# Side-chain chemistry of a nanobody against a bacterial immunity protein

A surface that mixes carboxylates with exposed aromatic rings and small helical side chains poses a chemical problem: a binder must cover the nonpolar patches without stranding the neighbouring charges away from water. Such a site lies on the target here, a contact-dependent growth inhibition immunity protein from Pseudomonadota. All structures and binding outcomes below are computed rather than measured.

Target sequence: MPSSKAELSQFFGAYFHQDWVDEHSSWEQVAEHYAKDSGPLLTRLVASAVAKLSEAPISEKELSAQVQALGCYYWPGTDEGYRSWLRELAAHMLVLAANHSLQSLRP

Starting nanobody (VHH): QVQLVESGGGLVRTGGSLRLSCAASGSDVSILFAKWYRQAPGLQREWIATINSYGYTYYASSVEGRFTGSRENEETVYLYLNNLEPEDTAVYYCEVMFRGRRRPYWGQGTQVTVSS

This is the structural model for those sequences.
Amino acid sequence: MPSSKAELSQFFGAYFHQDWVDEHSSWEQVAEHYAKDSGPLLTRLVASAVAKLSEAPISEKELSAQVQALGCYYWPGTDEGYRSWLRELAAHMLVLAANHSLQSLRP
Amino acid sequence: QVQLVESGGGLVRTGGSLRLSCAASGSDVSILFAKWYRQAPGLQREWIATINSYGYTYYASSVEGRFTGSRENEETVYLYLNNLEPEDTAVYYCEVMFRGRRRPYWGQGTQVTVSS
């Protein structure tokens, strides 16, 4: 868990920082940018950490507090939407990692 | 249209206490989370406290146990400064992320001065 927390803090703090909306119009575009910057291996590792966080046996209140503390400025439209959003984020990042791996296999 | 005003700073002696306030005004303001920072002359701005959407709080080690953040309502948060030391002298700022807004807002700052 310590390395997962550090990786999540770097991810959310650097990519969902206070000015992320200057660069991207959606959280999906942020994830796509991360995948391009980091490549498929790191994207898969972070996606796994996000998925694990989304399934943590804690309340929505505790989850939102942790995500905000990790430096995330994205708000999923409701205070109770963080778990659902994290699941979507992890799934999207896994698709992105798979697509980059498939593209790198092309001749 | 949205404005943040910090208040409650002032001059206090070592060991004294103050309550800082960060109050939002404007159409449809609702605080998602608030962060408190301070900046002493010649130093970088330092994060010191966070108050989240549900009132959970967490602190930098330099102030933990002495400072307490709280949420008054959807428009106002406080920072209680206890057992103040001269090293706490700084301008204190709040940064607020609002529900439904794209980016956070900053207040103008309030000066805290702790004398020996």

Numbering is sequential along each chain rather than following an antibody scheme. Each step mutates the incumbent, the best design so far. Mutated residues always belong to the nanobody, and their contact partners to the target.

## 1. Tyr56→Leu + Glu95→Phe

Tyr56 in CDR2 rests on Lys61, Glu62 and Ala65, while Glu95 in CDR3 hydrogen-bonds to Tyr73. The predicted affinity falls steeply from the incumbent's. No reliable pose emerges; either the missing ring or the missing hydrogen-bond acceptor could be responsible.

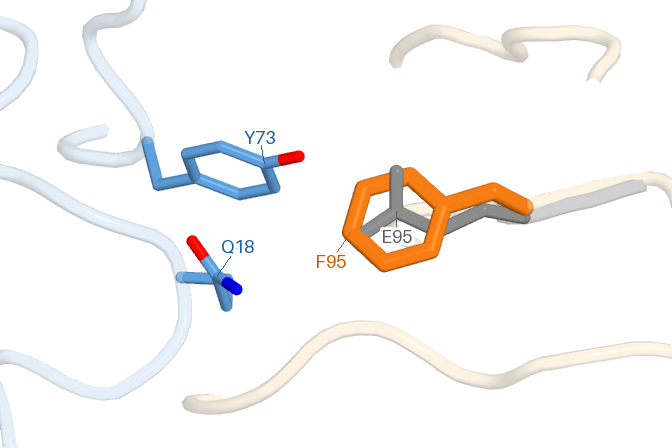
Glu95→Phe overlaid on the earlier pose near Gln18 and Tyr73, with the old side chain gray, the new one orange and target residues blue. Each close-up shows one of several predicted models, with close polar atoms joined by dashes; the discussion ignores those that don't recur across predictions.

## 2. Tyr56→Arg

The tyrosine lying across Lys61, Glu62 and Ala65 now changes alone. In the computational screen, the mutation is predicted to weaken binding greatly, and the pose is uncertain. Arginine could pair with Glu62, but probably replaces the tyrosine's packing poorly and brings positive charge near Lys61.

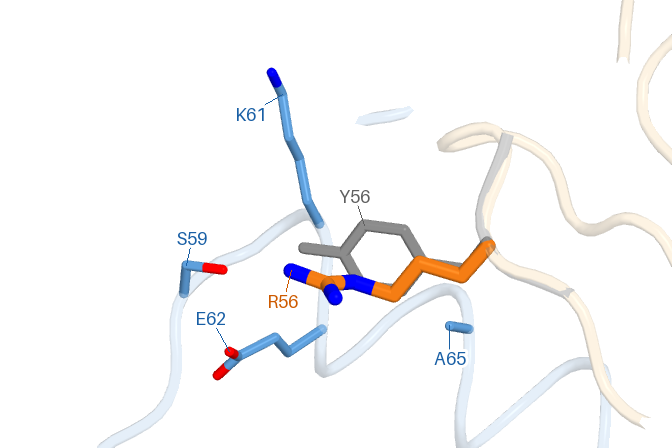
Tyr56→Arg overlaid on the earlier pose near Lys61, Glu62 and Ala65.

## 3. Tyr56→Glu + Arg103→His

Tyr56 covers the same helical patch, and Arg103 in CDR3 forms salt bridges with Asp19 and Asp22. Versus the incumbent, this variant is probably a much weaker binder, with no dependable modelled pose. Glutamate may repel Glu62, and mostly neutral histidine is a poor partner for aspartates.

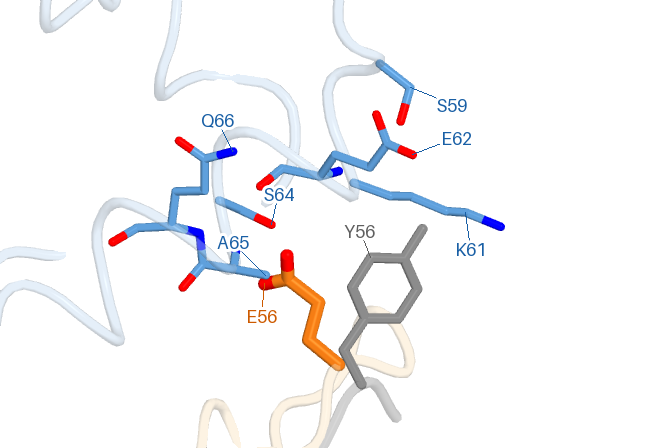
Tyr56→Glu overlaid on the earlier pose near Lys61, Glu62 and Ala65.

## 4. Pro104→Gly

Pro104 in CDR3 sits against Gln18 and Tyr73. Computed affinity declines sharply, and the nanobody cannot be placed with confidence. Glycine removes both a packing surface and a backbone constraint, so the loop plausibly loosens.

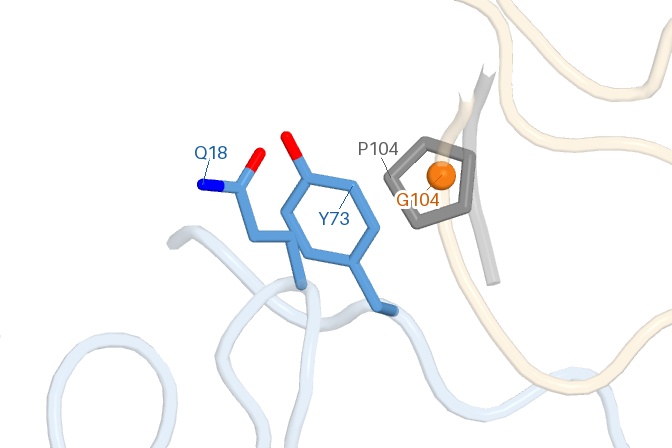
Pro104→Gly beside Gln18 and Tyr73.

## 5. Tyr58→Glu

Tyr58 in CDR2 touches Ala69 and hydrogen-bonds to the backbone of Ala65 and Ala69. The screen predicts far weaker binding and yields no settled pose. A carboxylate is probably ill suited to a patch of methyl groups and backbone carbonyls.

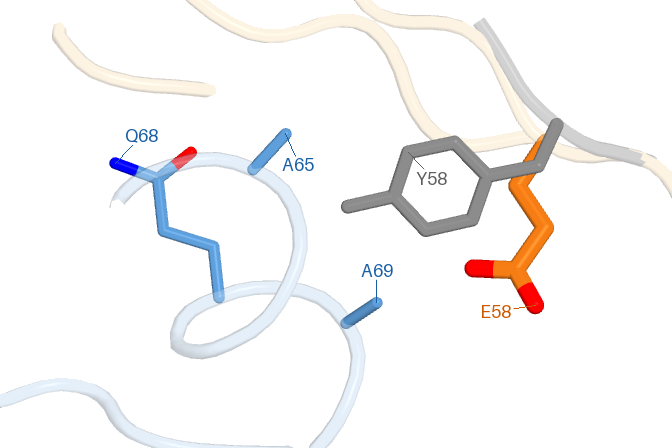
Tyr58→Glu overlaid on the earlier pose near Ala65, Gln68 and Ala69.

## 6. Tyr54→Lys + Arg99→Tyr

Tyr54 in CDR2 contacts Lys61 and Asp79 and hydrogen-bonds to Glu80; Arg99 in CDR3 lies on Trp75 and pairs with Asp79. The variant is expected to bind much more weakly than the incumbent, and its pose is unresolved. A ring and a salt bridge disappear together, so their costs cannot be separated.

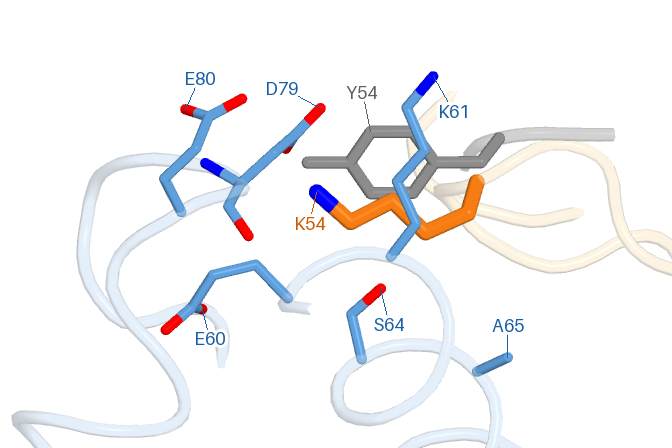
Tyr54→Lys overlaid on the earlier pose near Lys61, Asp79 and Glu80.

## 7. Phe33→Gln + Tyr54→His

Phe33 in CDR1 packs against Gln68 and Tyr73, while Tyr54 reaches Lys61, Asp79 and Glu80. Predicted affinity drops markedly, without a credible pose. Both replacements are smaller and more polar, which may leave too little nonpolar contact.

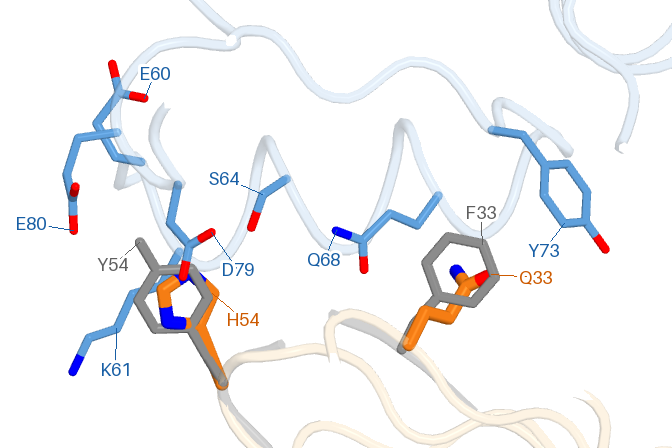
Phe33→Gln + Tyr54→His overlaid on the earlier pose near Lys61, Gln68, Tyr73, Asp79 and Glu80.

## 8. Tyr58→Arg + Arg103→Tyr

Tyr58 meets Ala65 and Ala69, and Arg103 pairs with Asp19 and Asp22. The mutations are predicted to weaken binding severely, leaving the pose in doubt. The exchange plausibly moves positive charge from an acidic patch to one that cannot compensate it.

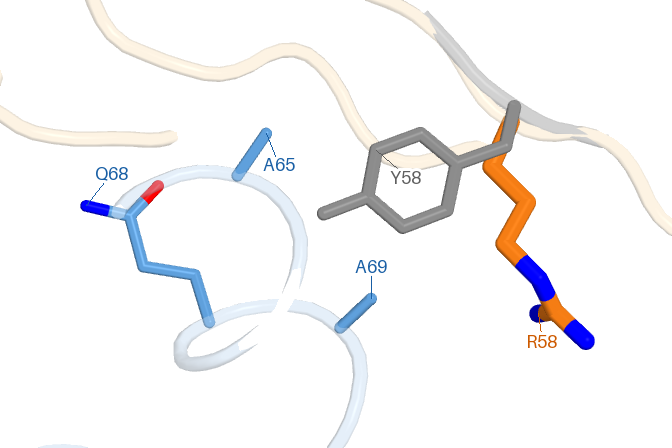
Tyr58→Arg overlaid on the earlier pose near Ala65, Gln68 and Ala69.

## 9. Ser53→Thr + Tyr58→His

Ser53 in CDR2 only grazes Ser64, Gln68 and Asp79, whereas Tyr58 bonds to the backbone of Ala65 and Ala69. By prediction, the variant is the stronger binder, and it becomes the incumbent.

Thr53 hydrogen-bonds to Gln68 through both backbone and side chain and packs on Asp79. His58 still touches Ala69 but lacks the backbone bonds. Nearby, the nanobody's Asn52 gains a hydrogen bond to Gln68, while Tyr54 loses contact with Asp79 and Tyr56 with Lys61. Better engagement of Gln68 may outweigh these losses, although neither mutation is tested alone.

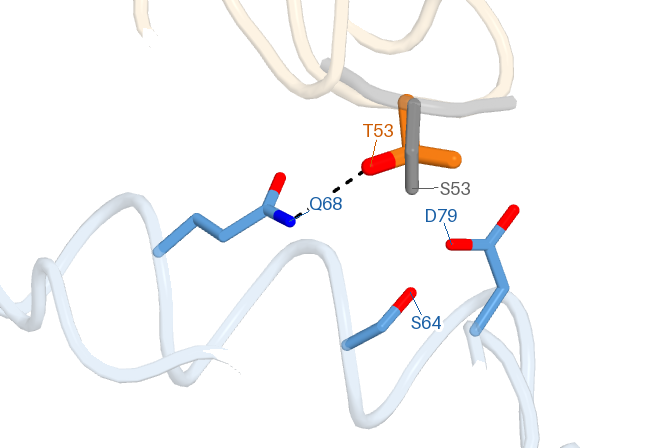
Ser53→Thr beside Ser64, Gln68 and Asp79.

## 10. Phe33→Trp + Arg102→Trp

Phe33 lies against Gln68 and Tyr73, and Arg102 in CDR3 against Val21. Modelled affinity falls far below the incumbent's, and no convincing pose remains. Either bulky indole might crowd the interface.

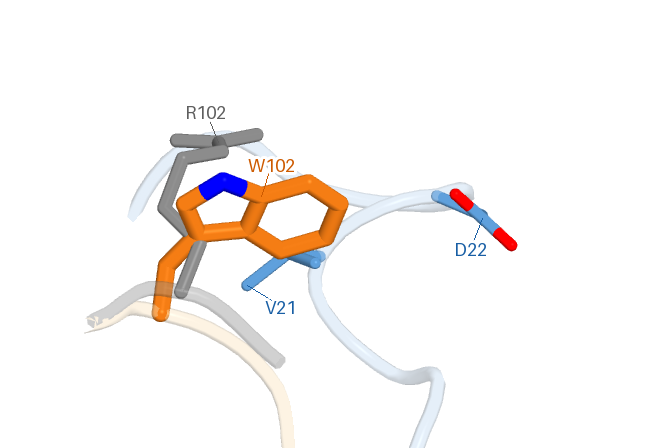
Arg102→Trp overlaid on the earlier pose near Val21 and Asp22.

## 11. Phe33→Tyr + Tyr54→Ala

Phe33 contacts Gln68 and Tyr73; Tyr54 now touches Lys61 and bonds to Glu80. The screen predicts a large loss of binding, with no trustworthy pose. Alanine probably uncovers Lys61, though the added hydroxyl at position 33 may also interfere.

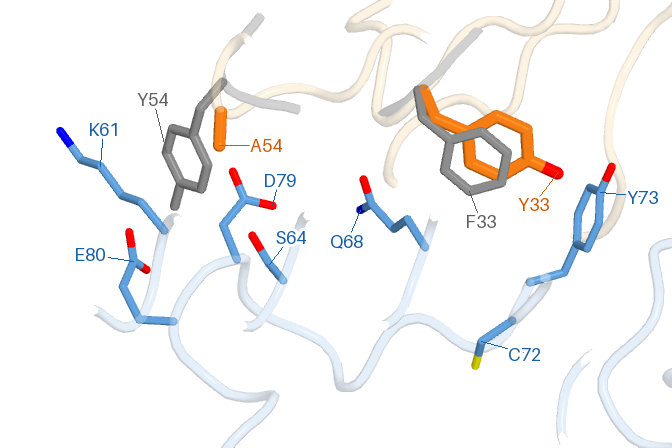
Phe33→Tyr + Tyr54→Ala overlaid on the earlier pose near Lys61, Gln68, Tyr73 and Glu80.

## 12. Arg102→Trp

The arginine resting on Val21 is now replaced alone. This variant is expected to be a far weaker binder, and its placement is uncertain. The mutation could thus account for step 10 by itself. The Val21 contact does not explain why; arginine's flexibility, or its charge near Asp19 and Asp22, may matter.

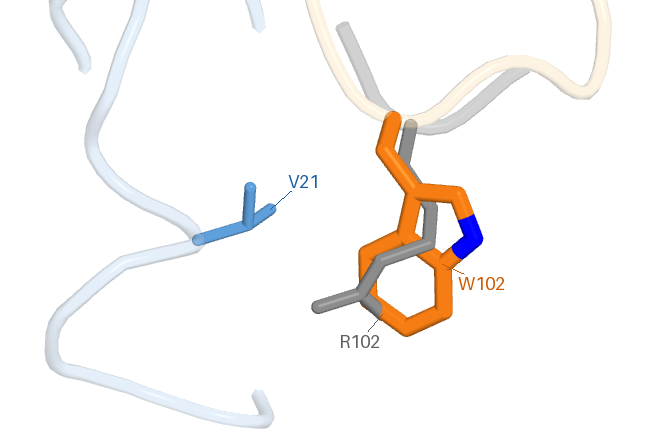
Arg102→Trp beside Val21.

## 13. Tyr54→Thr + Arg102→Ile

Tyr54 engages Lys61 and Glu80, and Arg102 touches Val21. Computed affinity shows a steep decline, with no reliable pose. These short, branched side chains may lack the reach of the originals.

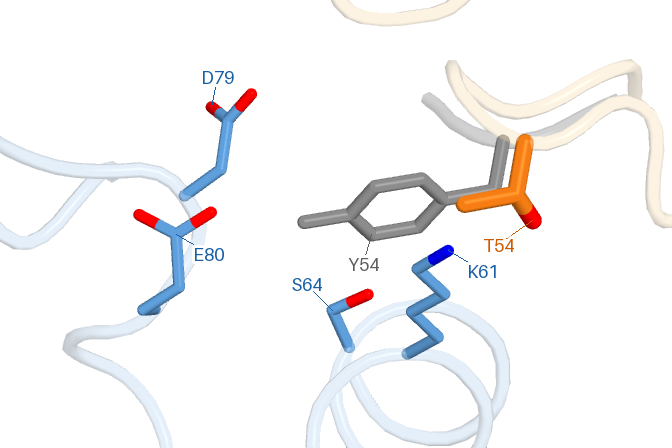
Tyr54→Thr overlaid on the earlier pose near Lys61, Asp79 and Glu80.

## 14. Asn52→Tyr

Asn52 in CDR2 touches Ala65 and hydrogen-bonds to Gln68. The mutation is predicted to strengthen binding and joins Thr53 and His58 in the incumbent.

Tyr52 gives up the hydrogen bond but spreads over Ala65, Gln68 and Ala69. Tyr54 regains Asp79 and Tyr56 regains Lys61, while His58 leaves Ala69. Alanines leave a shallow, nonpolar helix face, which a flat ring probably covers better than a small amide.

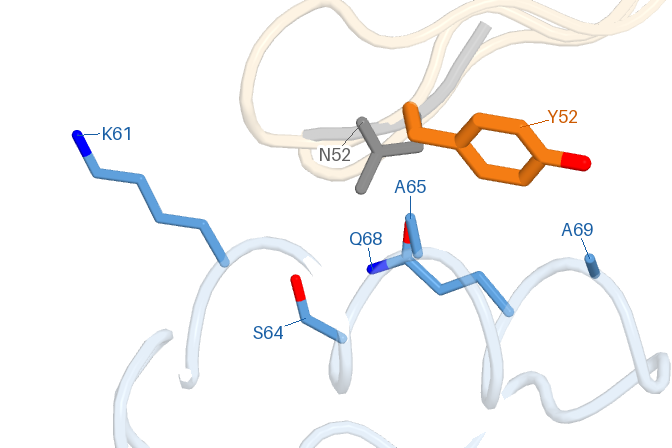
Asn52→Tyr beside Ala65, Gln68 and Ala69.

## 15. Phe33→His + Tyr54→Trp

Phe33 packs on Gln68 and Tyr73, and Tyr54 contacts Lys61, Asp79 and Glu80. Against the incumbent, the variant is predicted to bind much more weakly. It adopts a different pose, with His33 bonding to Glu7 and touching Leu42, and Trp54 meeting Ser3 and Leu45. The shift suggests that at least one new ring fits the original site badly.

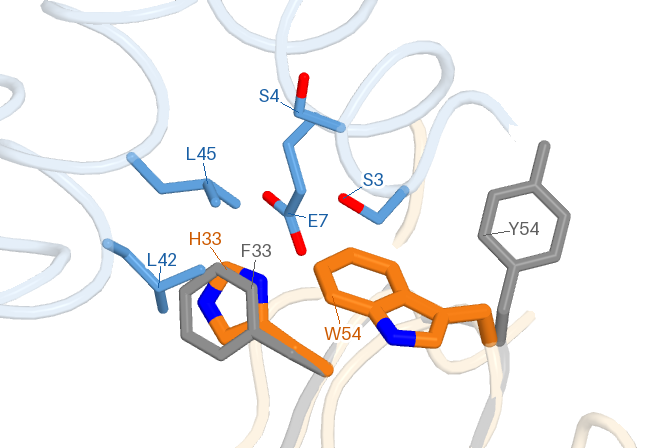
Phe33→His + Tyr54→Trp near Ser3, Glu7, Leu42 and Leu45, with the old binder overlaid on the new pose.

## 16. Leu32→Thr + Pro104→Ala

Leu32 in CDR1 leans on Trp75, and Pro104 on Gln18 and Tyr73. Predicted affinity drops heavily, and the pose is unresolved. Threonine offers the indole less nonpolar surface, while alanine, like glycine, lacks proline's ring; either could contribute.

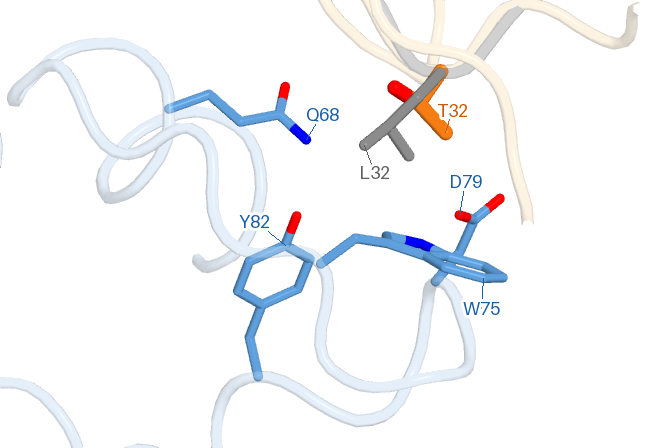
Leu32→Thr beside Trp75, Asp79 and Tyr82.

## 17. Tyr52→Phe + Tyr54→Phe

Tyr52 covers Ala65, Gln68 and Ala69; Tyr54 packs on Lys61 and Asp79 and bonds to Glu80. The screen predicts stronger binding, and both mutations are carried forward.

The phenylalanines retain the packing contacts, and the bond to Glu80 proves dispensable. Removing the hydroxyls may lower the cost of shedding water on binding, though the gain cannot be assigned to either position.

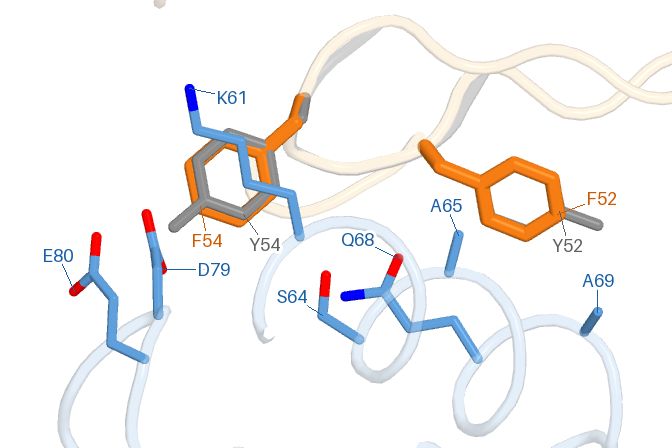
Tyr52→Phe + Tyr54→Phe beside Lys61, Ala65, Gln68, Ala69, Asp79 and Glu80.

## 18. Leu32→Pro + Arg102→Ser

Leu32 touches Trp75, while Arg102 packs on Val21 and, in this incumbent, hydrogen-bonds to its backbone. The variant is expected to be much the weaker binder, with no dependable pose. Proline may distort CDR1, and serine is probably too short to reach Val21.

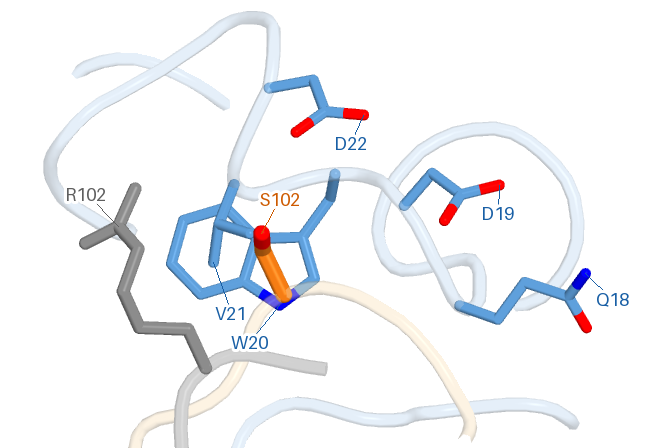
Arg102→Ser overlaid on the earlier pose near Asp19, Val21 and Asp22.

## 19. Phe52→Trp + Tyr56→Phe

Phe52 lies over Ala65, Gln68 and Ala69, and Tyr56 over Lys61, Glu62 and Ala65. Computed affinity declines greatly, and the nanobody has no well-defined position. Tryptophan may be too large, or Tyr56 may need its hydroxyl for reasons its contacts do not reveal.

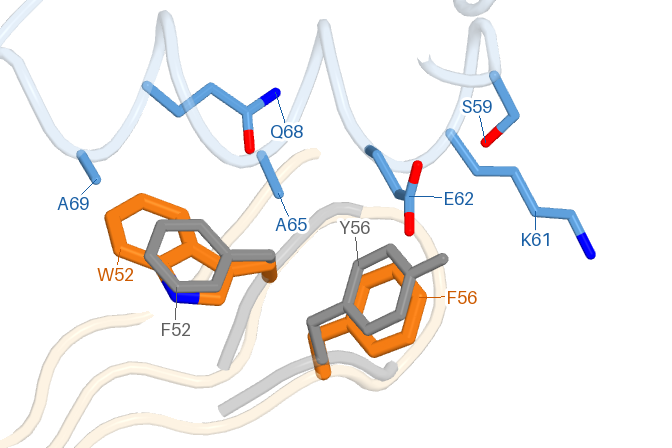
Phe52→Trp + Tyr56→Phe overlaid on the earlier pose near Lys61, Glu62, Ala65, Gln68 and Ala69.

## What the target asks of a binder

The best design is that of step 17, carrying Asn52→Phe + Ser53→Thr + Tyr54→Phe + Tyr58→His. It is predicted to bind far better than the starting nanobody, through a confidently modelled interface.

Final sequence: QVQLVESGGGLVRTGGSLRLSCAASGSDVSILFAKWYRQAPGLQREWIATIFTFGYTHYASSVEGRFTGSRENEETVYLYLNNLEPEDTAVYYCEVMFRGRRRPYWGQGTQVTVSS

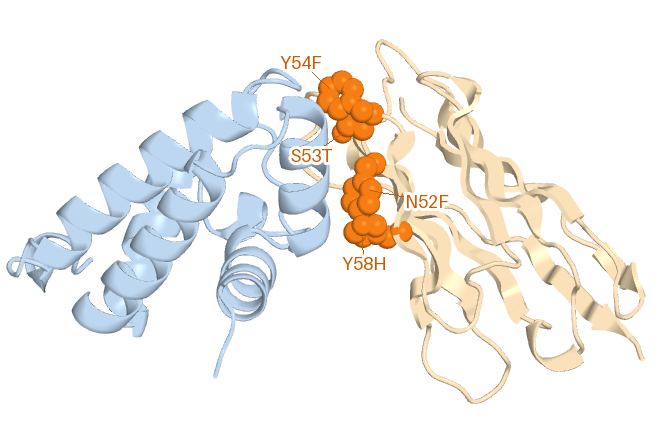
The final complex, with the target pale blue, the nanobody pale orange and side chains that differ from the start as orange spheres.

Along the target helix from Lys61 to Ala69, the predictions favor six-membered aromatic rings in CDR2: phenylalanine at positions 52 and 54 and tyrosine at 56. Between them, Thr53 supplies hydrogen bonding to Gln68. Position 58 accepts histidine, which ends without a direct contact.

Elsewhere they favor keeping the starting residues. The nanobody's Phe33, Met97 and Pro104 pack around the target's Tyr73, to which its Lys35 and Glu95 hydrogen-bond, and Leu32 covers Trp75. Its long, cationic Arg99, Arg102 and Arg103 meet Asp79, the Val21 backbone and Asp22, respectively. Support is firmest for Tyr56, Arg102 and Pro104, each mutated alone; the others change only in pairs or, for Lys35 and Met97, not at all.

The clearest changes to avoid are arginine at 56, glutamate at 58, tryptophan at 102 and glycine at 104. More tentatively, the predictions disfavor replacing Phe33, removing the CDR3 salt bridges, or putting small, charged or oversized side chains in place of the CDR2 rings.